# Shaping an antibody Fv against a HicB-like antitoxin

This site posed a mixed chemical problem. A binder had to cover strands and helices together, burying aromatic and aliphatic surface while satisfying the acidic and basic side chains around it. The target was a HicB-like antitoxin domain-containing protein from Chloroflexota.

Target sequence: MRVYQFTVIIERQPEGEYLVSVPALPGCYTEGRTLEEAREMAVDAIRAYCASLLKHGDPIPVEFPREQFVGRLSVDLEPA

Starting Fv: VH: QVQLQQPGAELVKPGASVKLSCKASGYTKNFPEDHWVKQRPGHGLEWIGEILPLIGLTNYNEKIQKKATLTADKSSSTAFMQLSSLTSEDSAVYYCARRFFARMKLVWGAGTTVTVSS VL: DILLTQSPAILSVSPGERVSFSCRASQSVDRYLHWYQQRTNGSPRLLIKYTYRSESGIPSRFSGSGSGTDFTLSINSVESEDIANYYCQQYYSFPRTFGSGTKLEIK

In silico complex, binder last:
């Protein structure tokens, strides 16, 4: 069994749940009622996503260990 | 509450094809996954397959692979299953089950009853 | 295909009793086992996901346990609205498979 590592982004939603996204796996999402549950659900969601890739003969994306910066940007937009 | 709308019944002749729809009412966003499940009268549940629109992949139960084709229209939040070369063994209720981003909840449609008879 | 065996086929209990449903997998499915309820003439409803995690909106009287090949769904105090068929489903490997089901009856 080969171990992969994936970056996850976990964001608390207005209703209080935690939404998980996985940048290296576009379309991979899950949620949990707590941060701890969301982390566990992320592992399960990643496994399911990758099982589909393997079934189709697609490569598992590999994250390169590079310096990353994550932030929020303010962008002014004209009202429609 | 988001609901899935499926046609209630479809009457079709042997050898024909039918395209079943599953649409989210009042919801137009994309969705992470949609599953299709067959239930013959007096029987349990049989997984047909799943479509993952965000990835562009579809996974089928190999036992029924040549029977069903799954597609999705992301802009209308609608999933489709086409069943081809219908026989009496295809008479069943066909459910769609969709995972929504709202709490990642799995919601089931009411099912479409497909009757194959001459 | 992973075969899921549910026993017994029918459970008959009195209101307020504790009931347990059994699901056995032909090979390990780790924790990737879900439980569904289907009332007569109704659609399936997800109750428990990943062995023990309750789906949103499911009454707390439902709980799940197990791992690997042996799984249990429990209702700690059965109510009349719980009359239904109960199915387990594995989401470990392809194809996804459902168990044969157990019907809950109330005496």
């Amino acid at each position: 069994m080969r171990v992969y590592q994936f970056t996850v982004i976990i964001e608390r939603q207005p209703e209080g749940e935690y939404l998980v996204s996985v940048p290296a796996l576009p379309g991979c999402y899950t949620e949990g009622r707590t941060l701890e549950e969301a982390r566990e659900m992320a592992v399960d969601a990643i496994r399911a996503y990758c099982a589909s890739l393997l079934k189709h003969g697609d490569p598992i994306p590999v994250e390169f260990p590079r310096e990353q910066f994550v932030g929020r940007l303010s962008v002014d937009l004209e009202p429609a | 509450q988001v609901q899935l709308q499926q046609p209630g019944a479809e009457l079709v002749k042997p050898g024909a094809s039918v395209k079943l729809s599953c649409k989210a009412s009042g919801y137009t966003k994309n969705f992470p996954e949609d599953h299709w499940v067959k239930q013959r009268p007096g029987h349990g549940l049989e997984w047909i397959g799943e479509i993952l629109p965000l990835i562009g992949l579809t996974n089928y139960n190999e036992k029924i692979q040549k029977k069903a084709t799954l597609t999705a229209d992301k802009s209308s939040s609608t999933a489709f299953m086409q069943l081809s070369s219908l026989t009496s063994e295809d008479s069943a209720v066909y459910y769609c089950a969709r995972r929504f981003f709202a709490r990642m909840k799995l919601v089931w449609g009411a099912g479409t009853t497909v009757t194959v008879s001459s | 295909d992973i075969l899921l065996t549910q026993s017994p086929a029918i459970l008959s209990v009195s209101p307020g009793e504790r009931v347990s449903f059994s699901c056995r997998a032909s090979q390990s499915v780790d924790r990737y086992l879900h439980w569904y309820q289907q009332r007569t003439n109704g659609s399936p409803r997800l109750l428990i996901k990943y062995t023990y995690r309750s789906e949103s909106g499911i009454p707390s009287r439902f709980s799940g346990s197990g791992s690997g090949t042996d799984f249990t769904l429990s209702i700690n105090s059965v109510e009349s609205e719980d009359i239904a068929n109960y199915y387990c489903q594995q989401y470990y490997s392809f194809p996804r498979t459902f168990g044969s089901g157990t019907k809950l009856e109330i005496k």

Structures were modelled, and computation alone decided whether a change strengthened, weakened or maintained binding. Each variant was compared with the parent sequence, the best design up to that point. Binder residues are marked HC (heavy chain) or LC (light chain) and numbered sequentially along each chain; unmarked residues belong to the target.

## The heavy-chain loops and the strand around Tyr29

HC Met104Gly removed a CDR-H3 side chain that lay across Tyr29, Thr30 and Glu31. The variant underperformed in silico and had no reliable pose. At this stage, the methionine may have been needed to cover the strand.

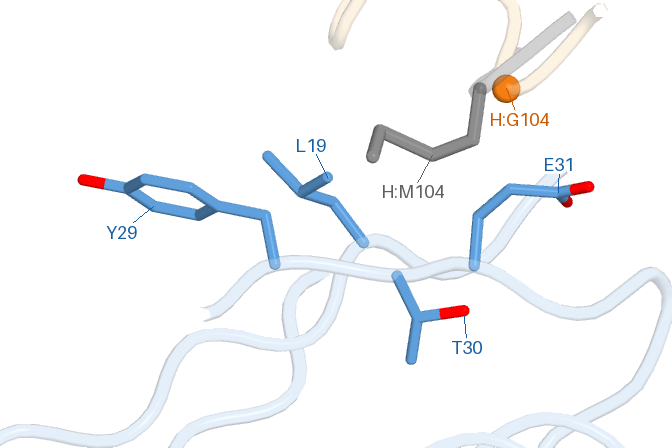
HC Met104Gly, laid onto the earlier pose near Leu19, Tyr29, Thr30 and Glu31, with the old side chain gray, the new one orange and target residues blue. Dashes in these pictures mark polar contacts in a single prediction; the text follows the consensus of the predictions, so the two can differ.

HC Leu54Phe/Leu57Ile/Arg103Tyr replaced a leucine against Gly27 and Tyr29, another against Ser52, Leu53 and His56, and an arginine paired with Glu17. This was a predicted loss. No convincing pose emerged, so altered packing could not be separated from the missing charge.

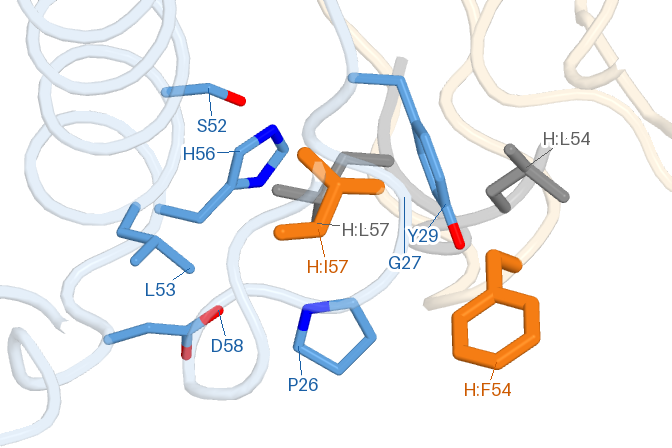
HC Leu54Phe and Leu57Ile, with Gly27, Tyr29, Ser52, Leu53 and His56.

HC Asn30Phe/Phe31Met changed CDR-H1 residues that had no steady contact with the target. The variant was predicted to bind more weakly. Its placement was uncertain, and the contacts offered no explanation.

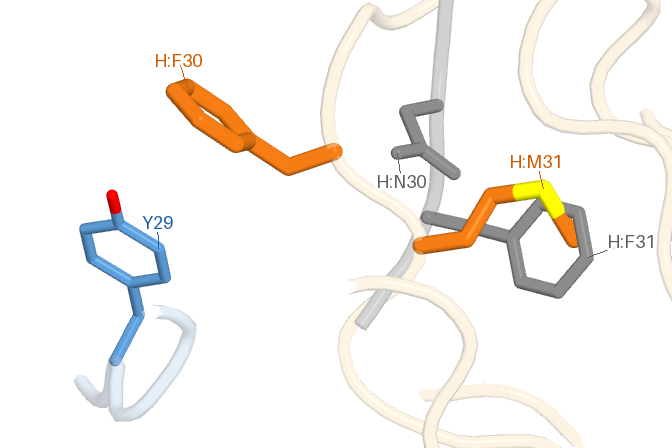
HC Asn30Phe/Phe31Met near Tyr29.

HC Asn30Phe/Leu54Val/Thr58Ala altered the same unengaged asparagine, the leucine on Gly27 and Tyr29, and a threonine whose backbone hydrogen-bonded to His56. It outperformed the parent sequence in silico and replaced it. HC Phe30 now covered Tyr29, HC Val54 sat against Pro26 and Gly27, and HC Ala58 kept the backbone bond. HC Phe101 also reached Leu19. Better apolar coverage plausibly outweighed losses that included the HC Glu62 salt bridge to Lys55, though no single substitution could be credited.

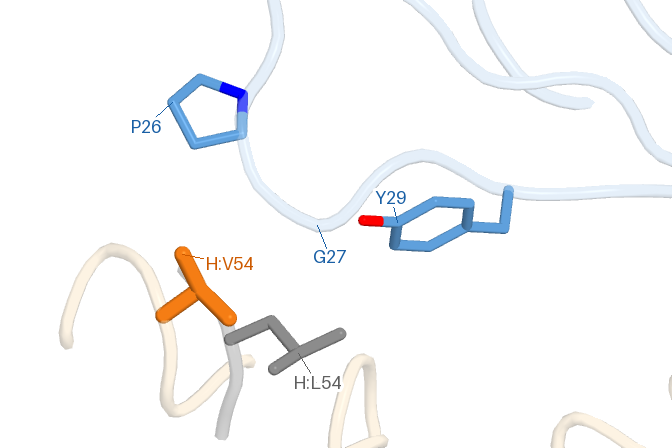
HC Leu54Val beside Pro26, Gly27 and Tyr29.

HC Leu52Arg/Leu57Gly took away leucines resting on Tyr49 and on Leu53 and His56, respectively. The predicted loss was large, and the complex could not be modelled with confidence. Putting a charge against this apolar helix face, stripping a side chain from it, or both could have been responsible.

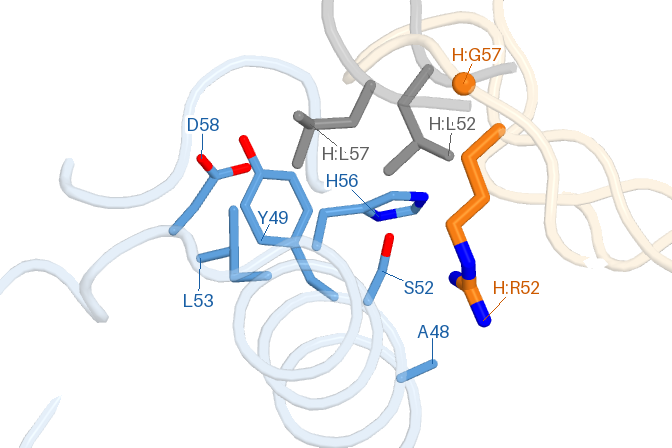
HC Leu52Arg/Leu57Gly along Tyr49, Ser52, Leu53 and His56.

HC Met104Gly was then made in the current parent sequence, where the methionine touched Leu19, Tyr29, Thr30 and Glu31. This time it was predicted to be helpful, and it was kept. The backbones of HC Gly104 and HC Ala102 hydrogen-bonded to Glu31, and HC Phe101 reached Thr30 and Glu31, although LC Lys49 lost its salt bridge to Glu31. With HC Phe30 already covering Tyr29, shedding the methionine may have let the loop approach the strand without leaving it bare.

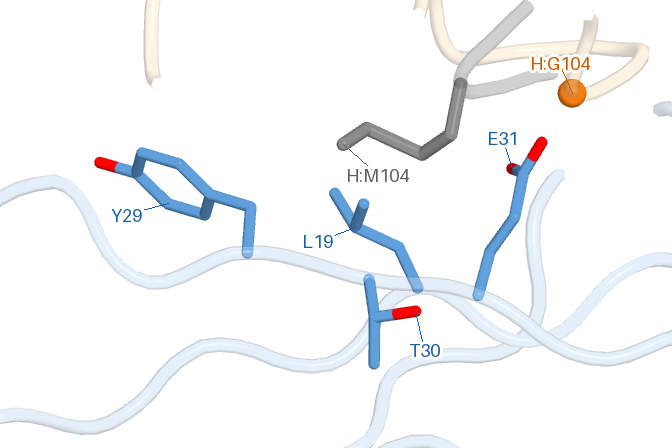
HC Met104Gly with Leu19, Tyr29, Thr30 and Glu31.

HC Phe31Met exchanged a ring that still made no steady contact for a flexible thioether. It was predicted to stabilize the complex and was carried forward. The pose shifted, with HC Met31 packing against Cys28, Ala45 and Tyr49 and forming a main-chain hydrogen bond with Tyr29. HC Phe30 extended over Thr30 and Glu31, while HC Phe101 left Leu19 and Tyr29. An unbranched side chain probably fitted between strand and helix where the ring could not. Its earlier pairing with HC Asn30Phe had been a predicted loss, so the benefit apparently depended on the other accumulated substitutions.

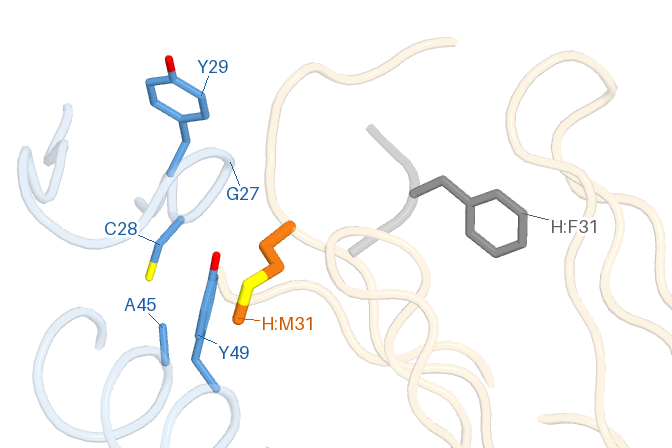
HC Phe31Met, with the old binder laid onto the new pose, near Cys28, Tyr29, Ala45 and Tyr49.

## The helix around Asp44 and the neighbouring loops

LC Tyr91Asp replaced a CDR-L3 ring that only grazed Arg47. It was predicted to be severely harmful, and no dependable pose remained. So slight a contact did not explain this; the ring may have supported the surrounding loops, or the new charge may have been unwelcome near an acidic surface.

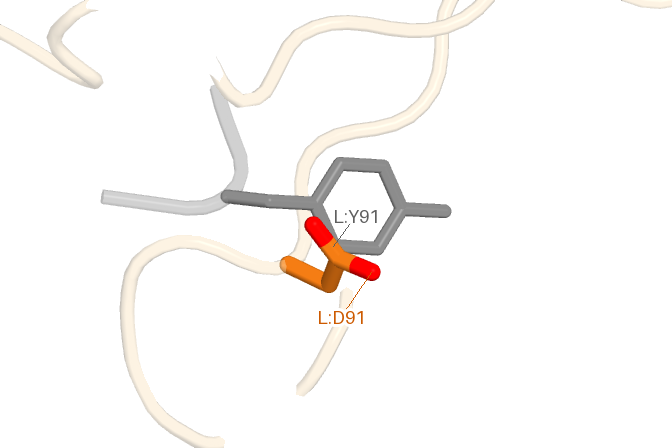
LC Tyr91Asp, with no target residue close enough to be drawn.

HC Ala102Gly was combined with LC Tyr50Ile/Tyr92Thr. The alanine had brushed Glu31, LC Tyr50 had packed against Met41 and Asp44 and hydrogen-bonded to the latter, and LC Tyr92 had held Arg47 through packing and a backbone bond. The variant was predicted to bind far more weakly and lacked a credible pose. Removing both rings from the helix was a plausible cause, though the glycine might also have loosened CDR-H3.

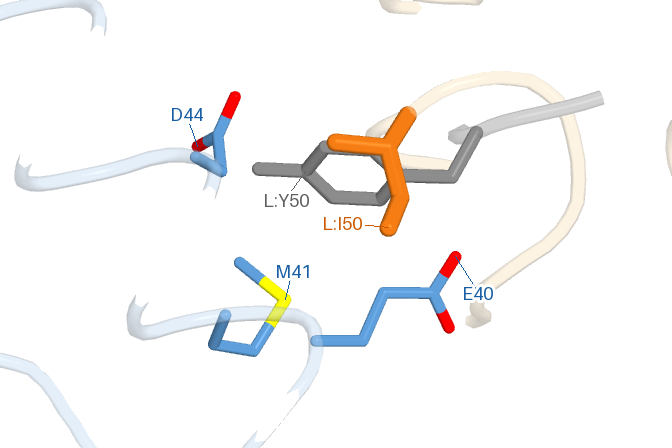
LC Tyr50Ile near Glu40, Met41 and Asp44.

HC Leu57Gln/Arg103Asn changed the leucine on Leu53 and His56, together with an arginine that now lay against Arg33 and engaged Glu31 by both a salt bridge and a main-chain bond. It underperformed badly in silico, with no well-defined complex. The neutral amides presumably supplied neither the leucine's apolar surface nor the arginine's reach and charge.

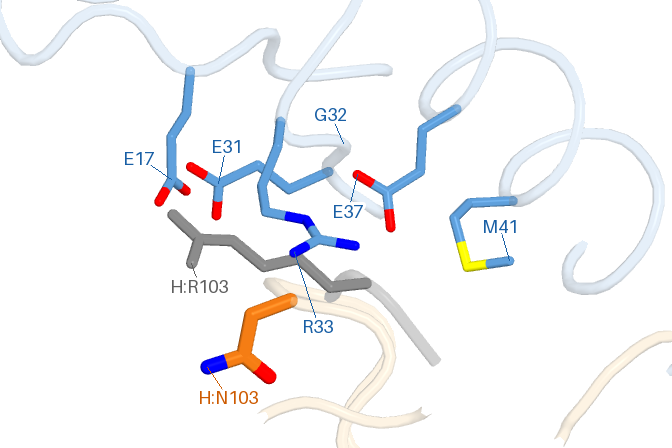
HC Arg103Asn near Glu17, Glu31 and Arg33.

HC Pro32Tyr/Leu106Ile involved residues in CDR-H1 and CDR-H3 with no steady target contact. The result was a predicted gain, and this became the parent sequence. Neither new side chain engaged the target steadily, while HC Leu52 eased off Tyr49 and HC Phe101 lost a main-chain bond to Glu31. The contacts did not account for the gain, which may have come from loop conformation.

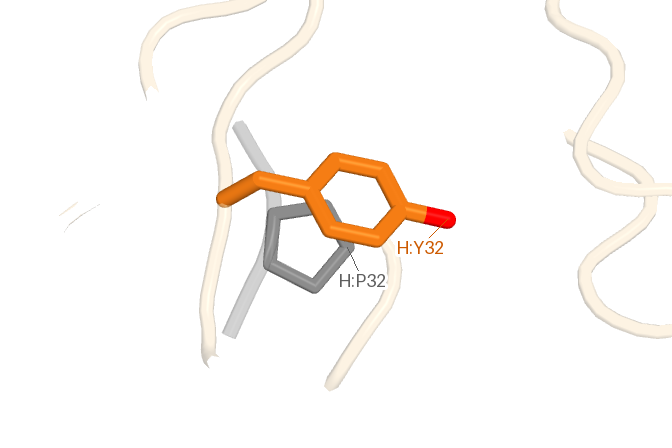
HC Pro32Tyr, with no target residue near enough to be shown.

HC Leu52Ala and LC Tyr52Phe together trimmed peripheral residues, the leucine skimming Ala48, Tyr49 and Ser52 and the tyrosine skimming Glu40. The pair was predicted to destabilize the complex. Neither replacement held a contact, and packing was lost between HC Met31 and Ala45, HC Val54 and Tyr49, and HC Ile55 and Leu53. This pattern suggested that the leucine had braced its neighbours, although its role was not isolated.

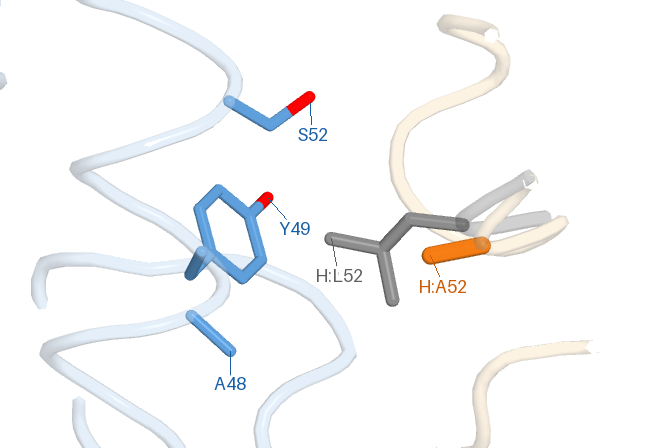
HC Leu52Ala beside Ala48, Tyr49 and Ser52.

LC Tyr50Glu put a carboxylate in place of the ring that covered Met41 and hydrogen-bonded to Asp44. Binding was predicted to be weaker. The glutamate sat close to Glu40 and Asp44, and LC Tyr32 lost its packing on Asp44. Charge repulsion probably compounded the loss of the ring.

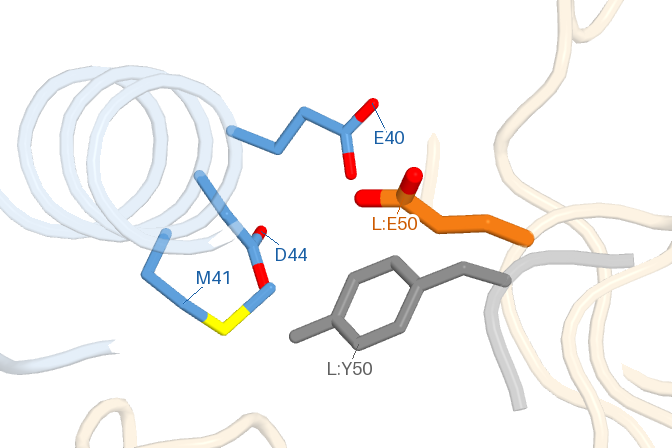
LC Tyr50Glu with Glu40, Met41 and Asp44.

## The groove between strand and helix, and its rim

HC Met31Leu/Ile55Lys was combined with LC Tyr52Ile. The methionine had sat among Cys28, Ala45 and Tyr49, the isoleucine against Tyr49 and Leu53, and the tyrosine just within reach of Glu40. A large predicted loss followed. HC Leu31 moved to Leu19 and Glu31, HC Lys55 paired with Glu11, and LC Ile52 met Lys55 and His56. Such different partners implied that the Fv had docked another way, perhaps because branching or charge no longer suited the apolar patch around Tyr49.

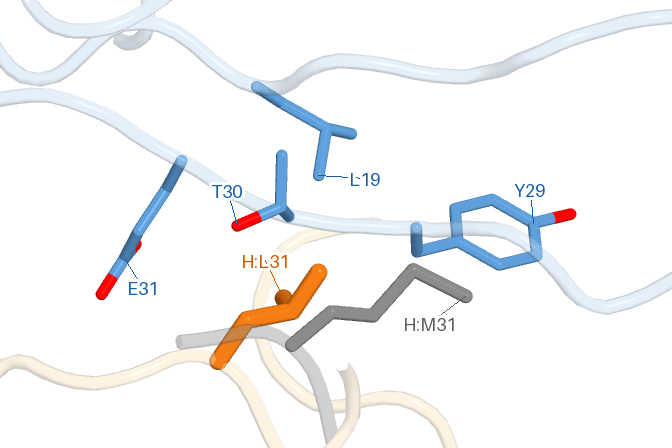
HC Met31Leu, with the old binder laid onto the new pose, near Leu19, Tyr29, Thr30 and Glu31.

HC Phe30Trp/Phe101Tyr with LC Tyr32His exchanged aromatics across the interface. HC Phe30 had covered Leu19 and Tyr29 through Glu31, HC Phe101 had touched Thr30, Asp44, Ala45 and Ala48, and LC Tyr32 had lain on Asp44 and Arg47. The variant underperformed in silico. The tryptophan kept the same partners, HC Tyr101 lost Ala48 but bonded to the Glu31 backbone, and LC His32 hydrogen-bonded to Arg47. LC Tyr50, however, lost its hold on Met41 and Asp44, which the new bonds apparently could not offset.

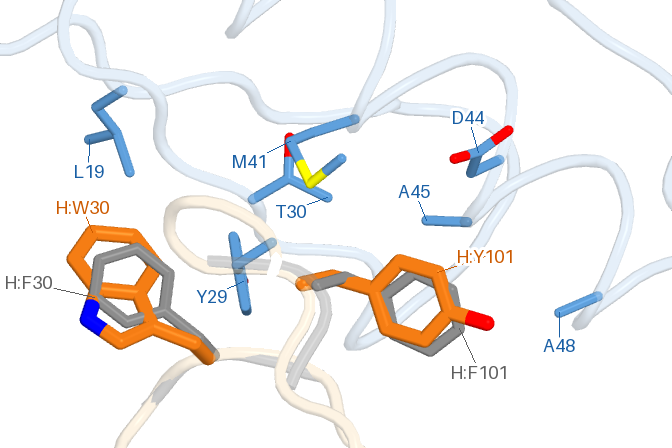
HC Phe30Trp and Phe101Tyr among Leu19, Tyr29, Thr30, Asp44, Ala45 and Ala48.

LC Phe94Tyr added a hydroxyl to the ring against Ala51 and Lys55. It was predicted to be harmless, with essentially no change, and the parent sequence stayed. The tyrosine packed against the same residues, suggesting that the hydroxyl had room but no useful partner.

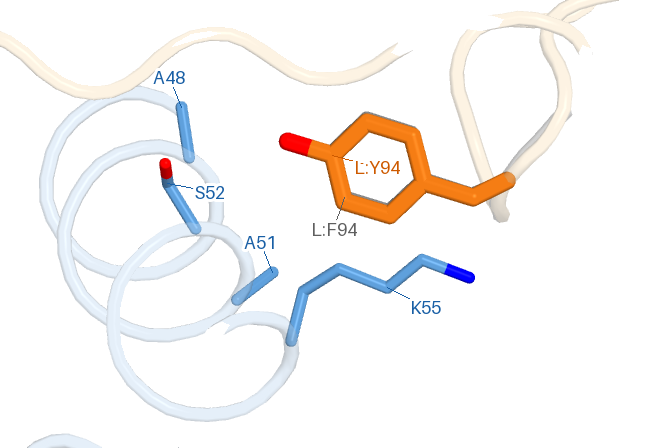
LC Phe94Tyr near Ala51, Ser52 and Lys55.

HC Ala58Ser/Phe101Leu with LC Tyr92Ile changed the alanine whose backbone bonded to His56, the ring spanning Thr30, Asp44, Ala45 and Ala48, and the tyrosine holding Arg47. The combination was predicted to be harmful. The serine preserved the backbone bond, but HC Leu101 lost Ala48 and traded packing on Thr30 for a backbone bond. LC Ile92 scarcely reached Arg47, and HC Arg103 came near the like-charged Arg33. The aliphatic replacements probably covered less of the helix than the rings had.

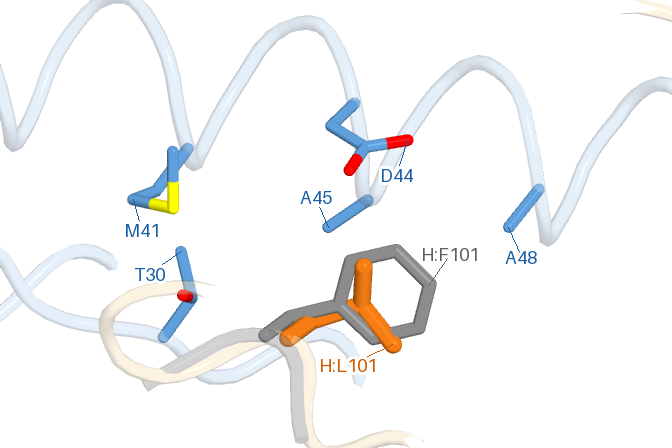
HC Phe101Leu with Thr30, Asp44, Ala45 and Ala48.

HC Asn59Tyr/Arg103Trp with LC Tyr32Val replaced an asparagine that hydrogen-bonded to Ser52 and His56 and touched Lys55, the arginine paired with Glu31, and the ring on Asp44 and Arg47. It was predicted to destabilize the complex greatly, and no trustworthy pose was found. Widely separated anchors had changed at once, so the cost could not be apportioned.

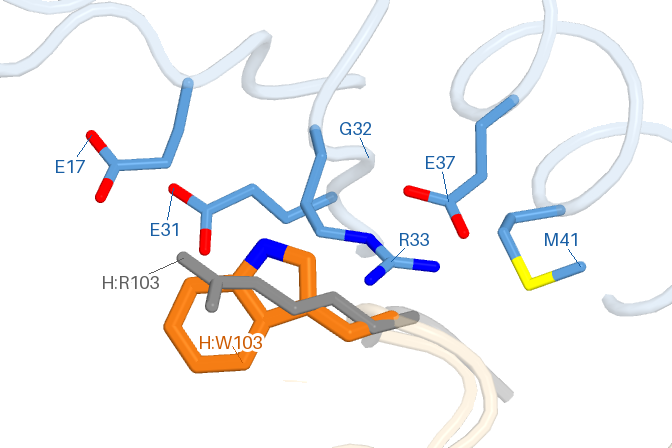
HC Arg103Trp near Glu17, Glu31 and Arg33.

## The interface as a whole

The best design carried HC Asn30Phe/Phe31Met/Pro32Tyr/Leu54Val/Thr58Ala/Met104Gly/Leu106Ile and an unchanged light chain. It had a confidently modelled interface and was predicted to bind far more tightly than the starting Fv.

Final Fv: VH: QVQLQQPGAELVKPGASVKLSCKASGYTKFMYEDHWVKQRPGHGLEWIGEILPVIGLANYNEKIQKKATLTADKSSSTAFMQLSSLTSEDSAVYYCARRFFARGKIVWGAGTTVTVSS VL: DILLTQSPAILSVSPGERVSFSCRASQSVDRYLHWYQQRTNGSPRLLIKYTYRSESGIPSRFSGSGSGTDFTLSINSVESEDIANYYCQQYYSFPRTFGSGTKLEIK

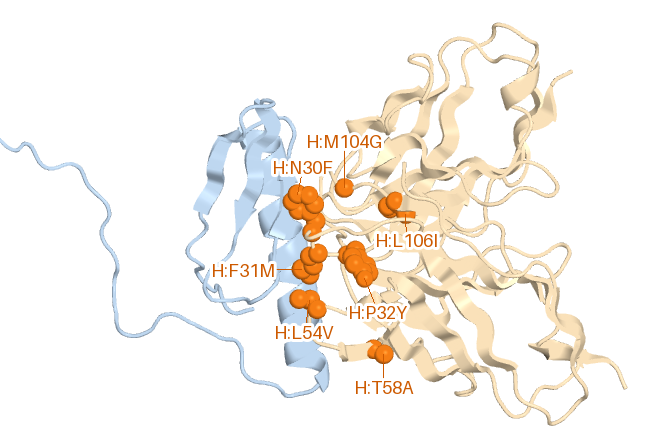
The whole final complex, with the target pale blue, the binder pale orange and side chains that differ from the start as orange spheres.

The predictions favored an apolar centre, with a flexible methionine at HC 31 against Cys28, Ala45 and Tyr49, a phenylalanine at HC 30 over the strand, and another at HC 101 bridging strand and helix. Aliphatic residues at HC 54, 55 and 57 extended this cover from Gly27 to His56. Glycine at HC 104 was favored only after substitutions in CDR-H1 and CDR-H2.

Around that centre, the models favored complementary charge, with HC Arg103 on Glu31, HC Arg99 on Asp44, LC Arg53 on Glu40 and HC Glu62 on Lys55, plus hydrogen bonds from HC Asn59 to Ser52 and His56. Tyrosines at LC 32, 50 and 92 lined Asp44 and Arg47, while either phenylalanine or tyrosine served at LC 94. Several of these roles rested on modelled contacts or combined substitutions rather than isolated tests.

The predictions argued against acidic residues at LC 50 or 91, charged or polar ones facing Tyr49 and Leu53, and smaller replacements for the rings along the helix. They also favored judging every substitution in its current background, including those at positions that hardly touched the target.